Interviewer: The target is the bacterial tRNA threonylcarbamoyladenosine biosynthesis protein TsaE.

Target sequence: MSPITFSVNSINDLSKVAEKIHKLSSYNRIFLFDGEMGSGKTTLIKYIVALFGIKEASSPTFSIINTYLGNKSQSIYHVDCYRIENENEIENIGLLEILYGENLCFIEWPEKIHNFLPNNYVKIDINIENNLRKITIET

Starting minibinder: MSPIEEKIVEFLEAFLEAEKAGDIREMVKIRGKLMKYAKRNRGSREYRLLKKVSKFMFGLIYEAIAEDKARAQ

This is the structural model for those sequences.
């Protein structure tokens, strides 16, 4: 599929992006979120997981991995790789089982784990130019 | 051999069959089972061996992922 770009100027625009990603989750498992600190990655993920019935999502920055149970009893993983300093840390934290399992994974700072990523993923890029937020979804 | 050592052999045989098949998902699953087994046997004299086998498997998974990425290019 060709990349899809959204201009995001409001919370309503952000909800539309979340709805698109939610639809893509019917046939994709791994979602990678690229963007600078404060670009809205975690907020977007909160909007996405809300569509699965999860109302009290929190940032996993300190825990690295948060696990949620969706309204269809599926496991949903929110992974924040920000605190990973080297790839040897991956060995013991259960991340491989998540990446190579069957459940949905929403991953912030995916470059920290690039060498372990499966080949198939959806890439979400959040870019801020001239106070305008553009979100690109690439399959 | 001890029962733990017999179990290690079983894990390794299954793991190496998965590696030969190029089945990264199965390799990861088998290592995960070994890690859970190691956790249940943390006080055993074989615990260091369980951890060494886990590290060996991790290295082979890493190489299998790298090979799979190279094929996809």
């Amino acid at each position: 599929m060709s990349p899809i770009t959204f201009s995001v100027n409001s919370i309503n625009d952000l909800s539309k992006v979340a709805e698109k990603i939610h639809k893509l989750s019917s046939y994709n498992r791994i979602f990678l979120f690229d963007g600078e600190m404060g670009s809205g990655k975690t907020t977007l993920i909160k909007y996405i997981v809300a569509l699965f019935g999860i109302k009290e999502a929190s940032s996993p920055t300190f825990s690295i991995i948060n696990t949620y149970l969706g309204n269809k009893s599926q496991s949903i993983y929110h992974v924040d790789c920000y605190r990973i300093e080297n790839e040897n840390e991956i060995e013991n934290i259960g991340l491989l089982e998540i990446l190579y399992g069957e459940n949905l994974c929403f991953i912030e700072w995916p470059e920290k784990i690039h060498n372990f990523l499966p080949n198939n993923y959806v890439k979400i890029d959040i870019n801020i130019e001239n106070n305008l937020r553009k979100i690109t979804i690439e399959t | 051999m001890s029962p733990i050592e017999e179990k290690i052999v079983e894990f390794l045989e299954a793991f190496l069959e998965a590696e030969k098949a190029g089945d990264i998902r199965e390799m990861v699953k088998i290592r995960g089972k070994l890690m859970k087994y190691a956790k249940r046997n943390r006080g055993s004299r074989e615990y260091r061996l369980l951890k060494k086998v886990s590290k060996f498997m991790f290295g082979l998974i890493y190489e299998a992922i790298a090979e799979d990425k190279a094929r996809a290019q």

All structures and outcomes here are computed predictions, with nothing measured in an experiment.

The first variant changes the binder's Ile24 to Lys and Tyr62 to His. What do those residues touch, and what happens?

Designer: Ile24, in helix 2, rests against the target's Tyr100, while Tyr62, in helix 3, lies against its Asn115 and Phe116. The variant is predicted to bind far more weakly. Lys24 only grazes Tyr100, and His62 keeps Phe116 but leaves Asn115. The binder's Asp68 also loses its hydrogen bond to the target's Asn119, though its Arg31 gains a salt bridge to Glu97. Thinner nonpolar packing may be the cause, but neither replacement can be singled out. The starting design remains the reference, meaning the best so far.

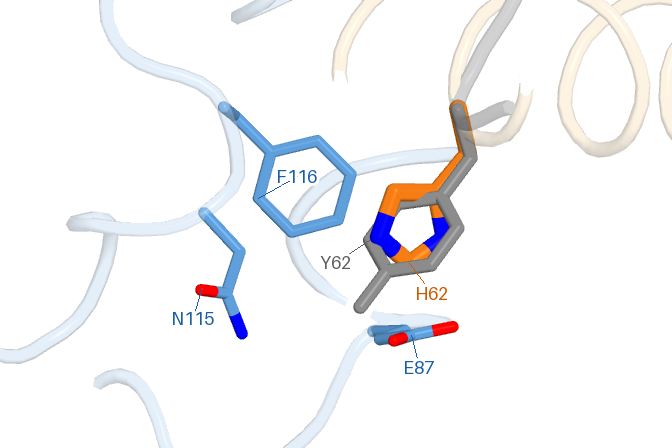
Tyr62 to His near the target's Glu87, Asn115 and Phe116, with the old side chain gray, the new one orange and target residues blue. The close-ups each come from a single predicted structure, whose polar contacts are dashed; the text goes by what most predictions agree on, which may be fewer bonds.

Interviewer: What about Arg31 to His together with Tyr62 to Phe?

Designer: Arg31, in helix 2, hydrogen bonds to the backbone of the target's Glu91, and Tyr62 meets Asn115 and Phe116. Predicted binding is about the same, so neither replacement is kept. His31 touches and hydrogen bonds to Glu91, which the binder's Met35 and Ser54 now reach too. Phe62 retains the tyrosine's partners, suggesting that the hydroxyl is dispensable.

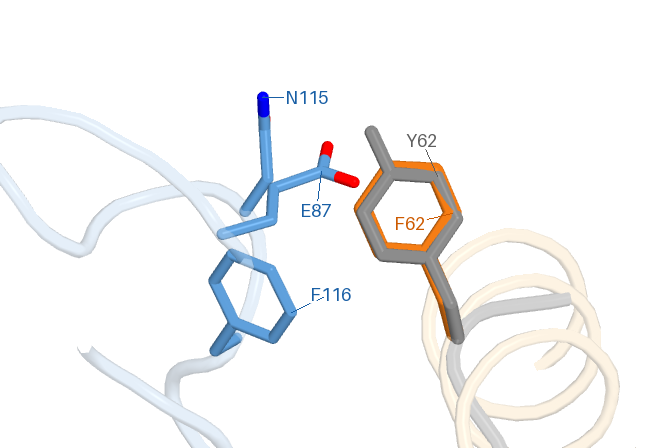
Tyr62 to Phe beside the target's Glu87, Asn115 and Phe116.

Interviewer: How do Val28 to Met and Lys69 to Asn fare?

Designer: Val28, in helix 2, nestles against the target's Leu96, Glu97 and Tyr100. Lys69, in helix 3, touches its Asn115 and hydrogen bonds to the Leu117 backbone. The calculation strongly disfavors the pair and yields no reliable bound arrangement. Methionine might crowd the valine's space, or asparagine might be too short to reach the backbone, but both are guesses.

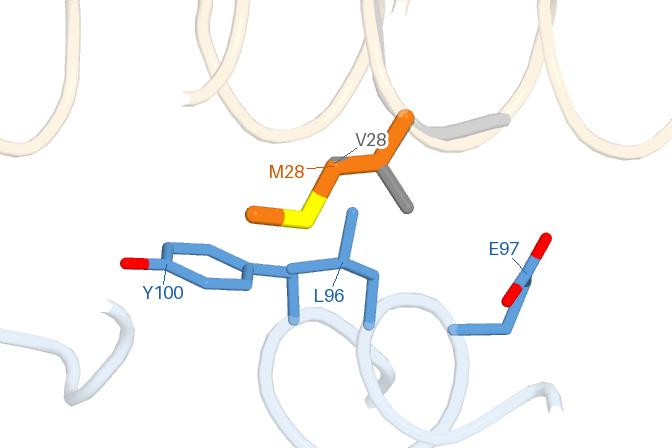
Val28 to Met, laid onto the earlier design's pose, with the target's Leu96, Glu97 and Tyr100.

Interviewer: And Lys69 to Gln, giving up that same lysine by Asn115 and Leu117?

Designer: This variant is predicted to bind better and becomes the reference. Gln69 hydrogen bonds to the backbone of both His114 and Leu117 in a target loop. Nearby, the binder's Asp68 adds a backbone hydrogen bond to the target's Asn119, and its Ala72 settles against that residue. Glutamine's amide can both donate and accept hydrogen bonds, and it reaches farther than asparagine's, which probably suits this exposed backbone.

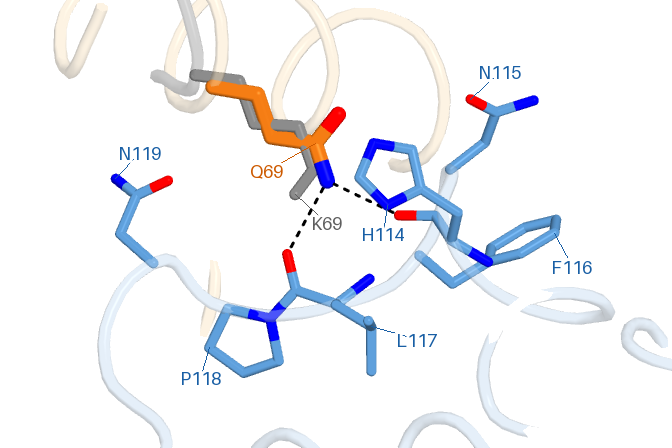
Lys69 to Gln along the target's stretch from His114 to Asn119.

Interviewer: With Gln69 in place, what does Ile61 to Lys do?

Designer: Ile61, in helix 3, only brushes the target's Leu96. Predicted binding is far worse, and the model cannot place the binder with confidence. So light a contact hardly explains that. Perhaps a charge is costly beside a nonpolar patch, or the isoleucine helps hold the binder's helices together.

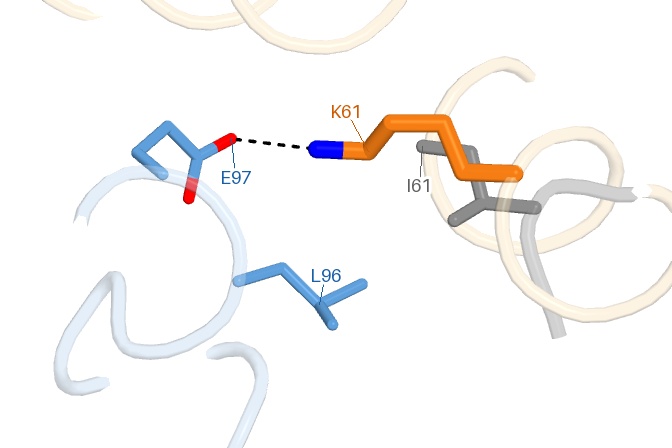
Ile61 to Lys near the target's Leu96 and Glu97.

Interviewer: Take Met35 to Leu with Gln69 to Leu.

Designer: Met35, in helix 2, skims the target's Glu91, Asn92 and Glu97, and Gln69 holds the His114 and Leu117 backbone. This combination is heavily disfavored by the calculation, with no trustworthy pose to inspect. A leucine side chain cannot make the glutamine's hydrogen bonds, which is a plausible cause, although the replacement at 35 could contribute.

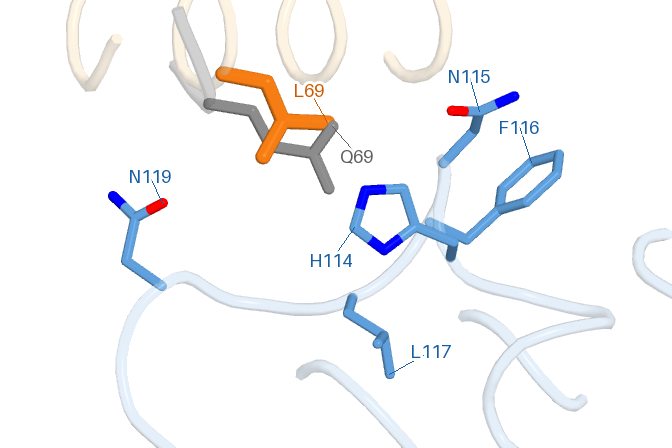
Gln69 to Leu with the target's His114, Asn115, Phe116, Leu117 and Asn119.

Interviewer: What is the prediction for Phe58 to Lys?

Designer: Phe58 projects from helix 3 among the target's Ile90, Glu91, Leu96 and Phe116. The variant is predicted to bind more weakly. Lys58 keeps just a faint contact with Glu91. The binder's Arg31 swaps its backbone hydrogen bond to Glu91 for a salt bridge, and its Tyr62 loses a hydrogen bond that it makes to the target's Glu87 in the reference. Despite the acids nearby, this spot seems to need a nonpolar ring more than a positive charge.

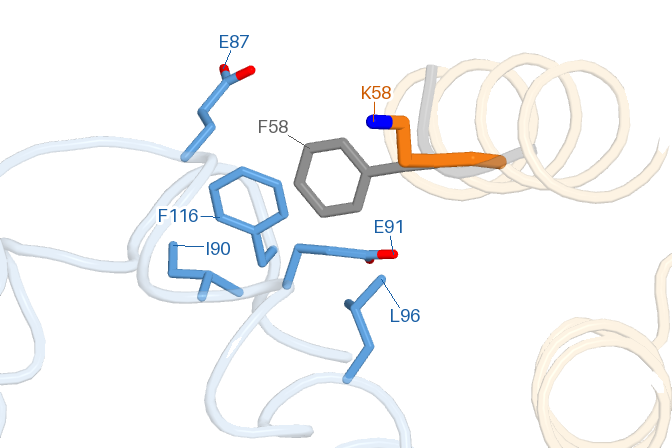
Phe58 to Lys among the target's Glu87, Ile90, Glu91, Leu96 and Phe116.

Interviewer: How about Tyr62 to Ile?

Designer: In the reference, Tyr62 touches the target's Glu87, Asn115 and Phe116, with that hydrogen bond to Glu87. The calculation shows no clear preference, so tyrosine stays. Ile62 meets only Phe116, and the binder's Phe58 slips away from Ile90 and Phe116. Meanwhile Arg31 trades its backbone hydrogen bond for salt bridges to the target's Glu91 and Glu97, possibly offsetting those losses. An aromatic ring appears optional at 62.

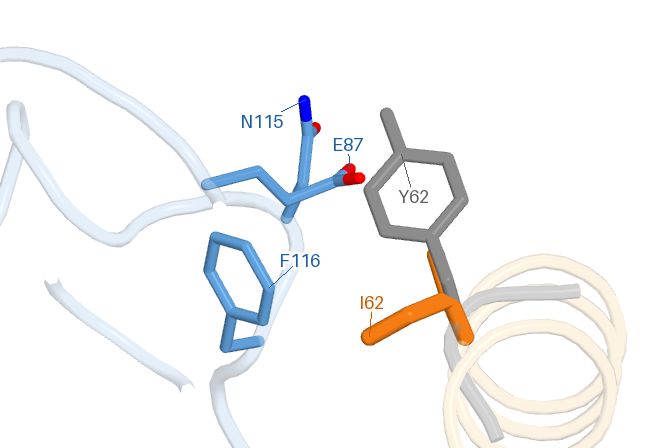
Tyr62 to Ile beside the target's Glu87, Asn115 and Phe116.

Interviewer: Next is Ile24 to Trp, at the contact with the target's Tyr100.

Designer: It is predicted to bind much worse. Trp24 still lies against Tyr100, but the binder's neighboring Arg25 loses its own contact with that ring and its hydrogen bond to the target's Gly101 backbone. Arg25 also moves away from the like charge of the target's Arg29, and Arg31 gains salt bridges to Glu91 and Glu97, yet these do not make up the difference. The bulky ring probably disturbs how helix 2 sits.

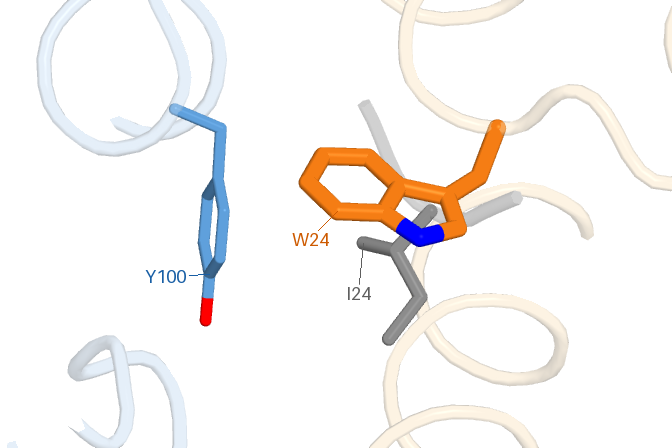
Ile24 to Trp next to the target's Tyr100.

Interviewer: What comes of Asp68 to Ser?

Designer: Asp68, in helix 3, hydrogen bonds to the target's Asn119, including through backbone. Computed binding is essentially unchanged, and the reference stands. Ser68 preserves the same bonding, so a small polar side chain seems sufficient without the negative charge.

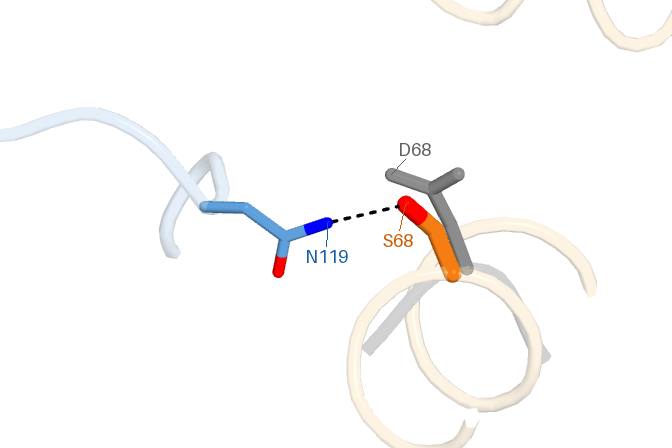
Asp68 to Ser next to the target's Asn119.

Interviewer: Consider Lys36 to Arg with Tyr62 to Lys.

Designer: Lys36, in helix 2, has no lasting contact with the target, while Tyr62 meets Glu87, Asn115 and Phe116. The pair is predicted to bind more tightly, and both replacements join Gln69 in the new reference. Arg36 forms a salt bridge with the target's Glu97. Lys62 forms one with Glu87 while still lying against Phe116. Long, positive side chains plausibly suit these acidic helix residues, and lysine's hydrocarbon stem can supply some of the ring's packing. How the gain divides between them is unknown.

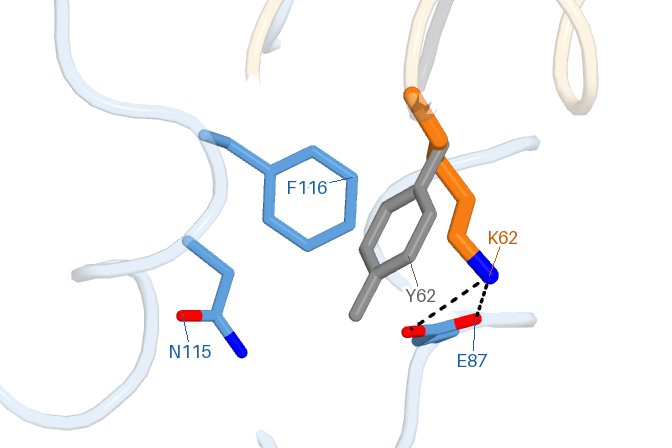
Tyr62 to Lys beside the target's Glu87, Asn115 and Phe116.

Interviewer: From there, what about Ile24 to Met and Gln69 to Leu?

Designer: Ile24 leans on the target's Tyr100, and Gln69 bonds to its His114 and Leu117 backbone. The calculation disfavors this variant by a wide margin. Met24 keeps the Tyr100 contact, but Leu69 merely touches Asn115. The binder also loses Asp68's backbone hydrogen bond to the target's Asn119 and Ala72's contact there. Both variants with Leu69 fare badly, which points to the lost hydrogen bonds, though each carries another replacement that may share the blame.

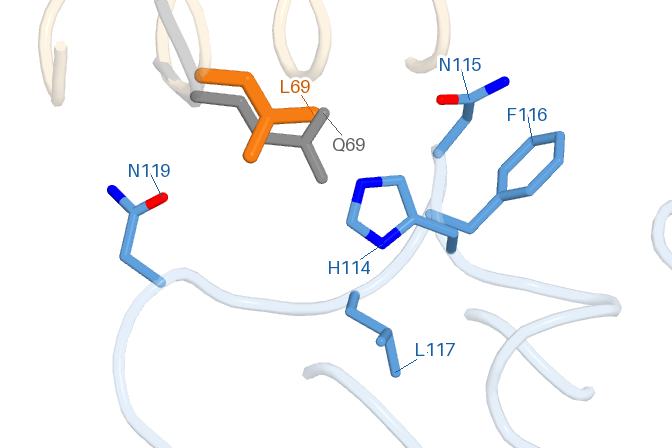
Gln69 to Leu along the target's loop, with His114, Asn115, Phe116, Leu117 and Asn119.

Interviewer: And Met1 to Pro with Lys39 to Glu?

Designer: Met1 is at the binder's tip and Lys39 in helix 2, and neither touches the target consistently. Predicted binding stays level, so neither replacement is adopted. The new residues also stay clear of the target, which probably explains why even a charge reversal passes. The binder's Gln69 picks up a contact with Asn115, to no evident benefit.

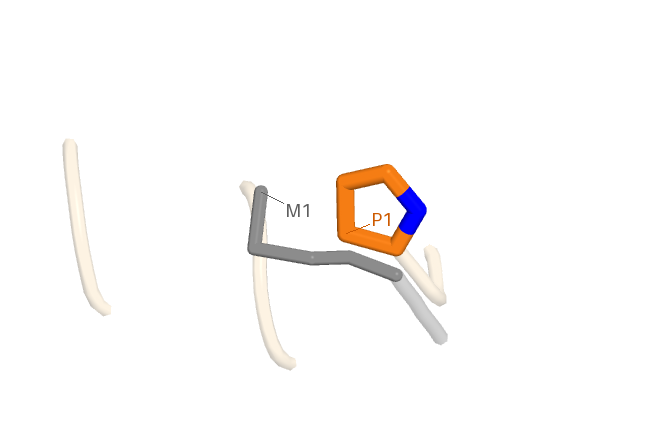
Met1 to Pro, with no target residue close enough to draw.

Interviewer: What happens with Arg31 to Phe and Lys55 to Arg?

Designer: Both old residues engage the target's Glu91, Arg31 by a hydrogen bond to its backbone and Lys55, from helix 3, by a salt bridge. The variant is neither favored nor disfavored, and the reference holds. Arg55 hardly reaches Glu91, but Phe31 finds the target's Leu96, and the binder's Phe58 adds a contact with Glu87. New packing may balance the lost polar bonds.

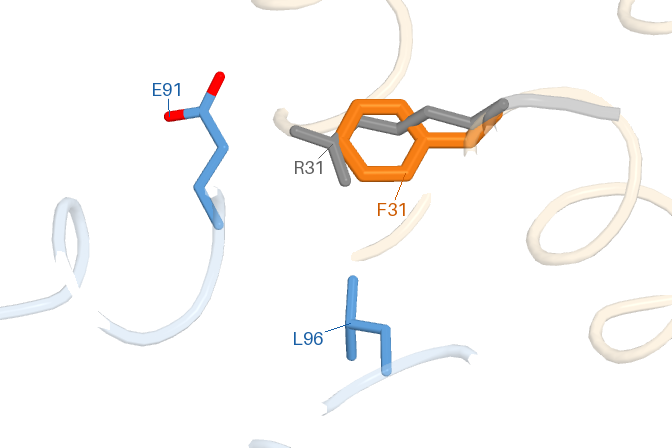
Arg31 to Phe near the target's Glu91 and Leu96.

Interviewer: How does Arg48 to Pro compare?

Designer: Arg48 belongs to helix 3 and makes no stable contact with the target. The variant is predicted to bind about equally well and is not kept. Pro48 makes no such contact either. Proline often disrupts helices, but this one lies well before the helix's contact residues, which may be why it is tolerated.

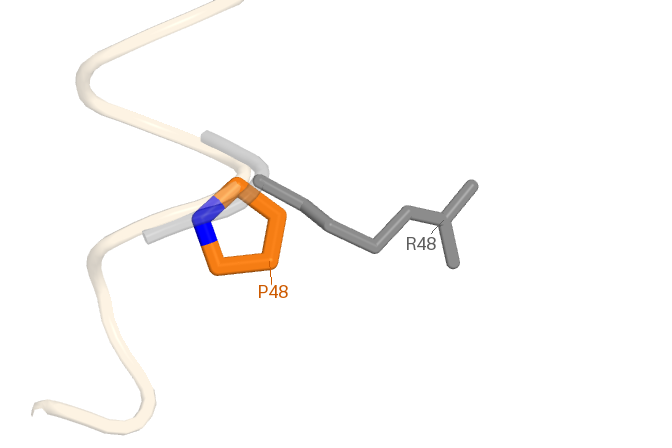
Arg48 to Pro, with no target residue within drawing range.

Interviewer: And Gly32 to Ala?

Designer: Gly32, in helix 2, just grazes the target's Glu97. The calculation rates the two designs alike, so glycine remains. Ala32 sits more fully against Glu97. There seems to be room for a methyl group, but little to gain from setting it against a charged residue.

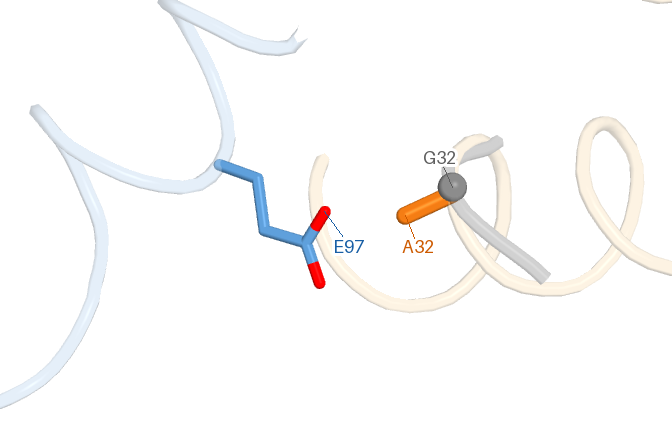
Gly32 to Ala next to the target's Glu97.

Interviewer: What does Ser54 to Gly do?

Designer: Ser54, in helix 3, has no regular partner on the target. Predicted binding hardly changes, and serine is retained. Gly54 has no partner either. The binder's Lys55 gains a hydrogen bond to the target's Asn88 while Arg31 loses its bond to the Glu91 backbone, perhaps an even exchange.

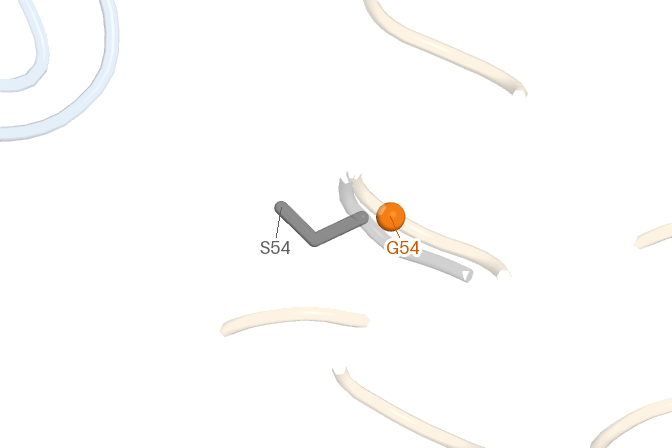
Ser54 to Gly, with no target residue near enough to show.

Interviewer: What about Lys33 to Ala?

Designer: Lys33, in helix 2, makes no persistent target contact. Expected binding is much the same, leaving the reference as it is. Ala33 brushes the target's Glu97, and the binder's Gln69 touches Asn115. The lysine's charge apparently contributes little from this position.

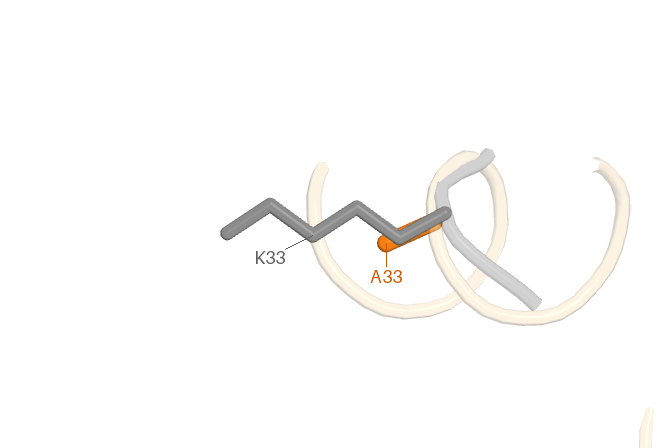
Lys33 to Ala, with no target residue close enough to appear.

Interviewer: And Phe58 to Tyr?

Designer: Phe58 sits among the target's Ile90, Glu91, Leu96 and Phe116. With tyrosine, the design is predicted to bind worse, so phenylalanine stays. Tyr58 keeps Glu91 and Leu96 but loses Ile90 and Phe116. The binder's Arg31 also loses its backbone hydrogen bond to Glu91, while Gln69 gains contact with Asn115. The hydroxyl probably fits poorly in this largely nonpolar site, consistent with the result for lysine.

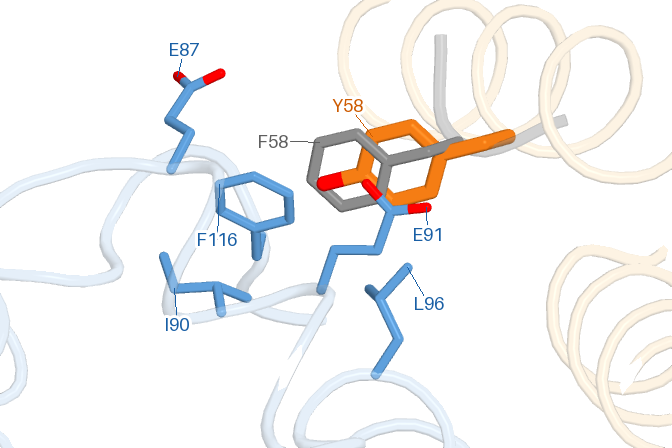
Phe58 to Tyr among the target's Glu87, Ile90, Glu91, Leu96 and Phe116.

Interviewer: Which design is best overall?

Designer: The one carrying Lys36 to Arg, Tyr62 to Lys and Lys69 to Gln. It is predicted to bind far better than the starting design, with a confidently modelled interface.

Final sequence: MSPIEEKIVEFLEAFLEAEKAGDIREMVKIRGKLMRYAKRNRGSREYRLLKKVSKFMFGLIKEAIAEDQARAQ

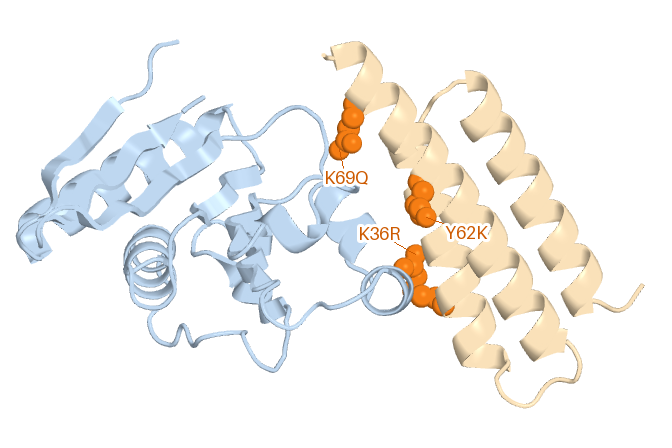
The whole final complex, with the target pale blue, the binder pale orange and side chains that differ from the start as orange spheres.

Interviewer: What does this target want from a binder?

Designer: The predictions favor a nonpolar center with polar partners around it. The binder's Phe58, Ile24, Val28 and Ile65 cover the target's Ile90, Leu96, Tyr100 and Phe116. Phenylalanine is preferred at 58, and compact, branched side chains look safest at 24 and 28, though the evidence at 28 comes from a paired replacement and 65 is untested.

Along the target's loops, the predictions favor glutamine at 69 for the His114 and Leu117 backbone, and a small hydrogen-bonding residue at 68 for Asn119, while Arg25 holds the Tyr100 and Gly101 backbone. On the acidic side, they favor Arg36 and Lys62 as a pair, facing Glu97 and Glu87. Arg31 and Lys55 engage Glu91 but appear replaceable.

They argue against lysine at 58 or 61, a hydroxyl on the ring at 58, extra bulk at 24, and probably leucine at 69. Positive charge seems useful where it reaches an acid without displacing the nonpolar packing.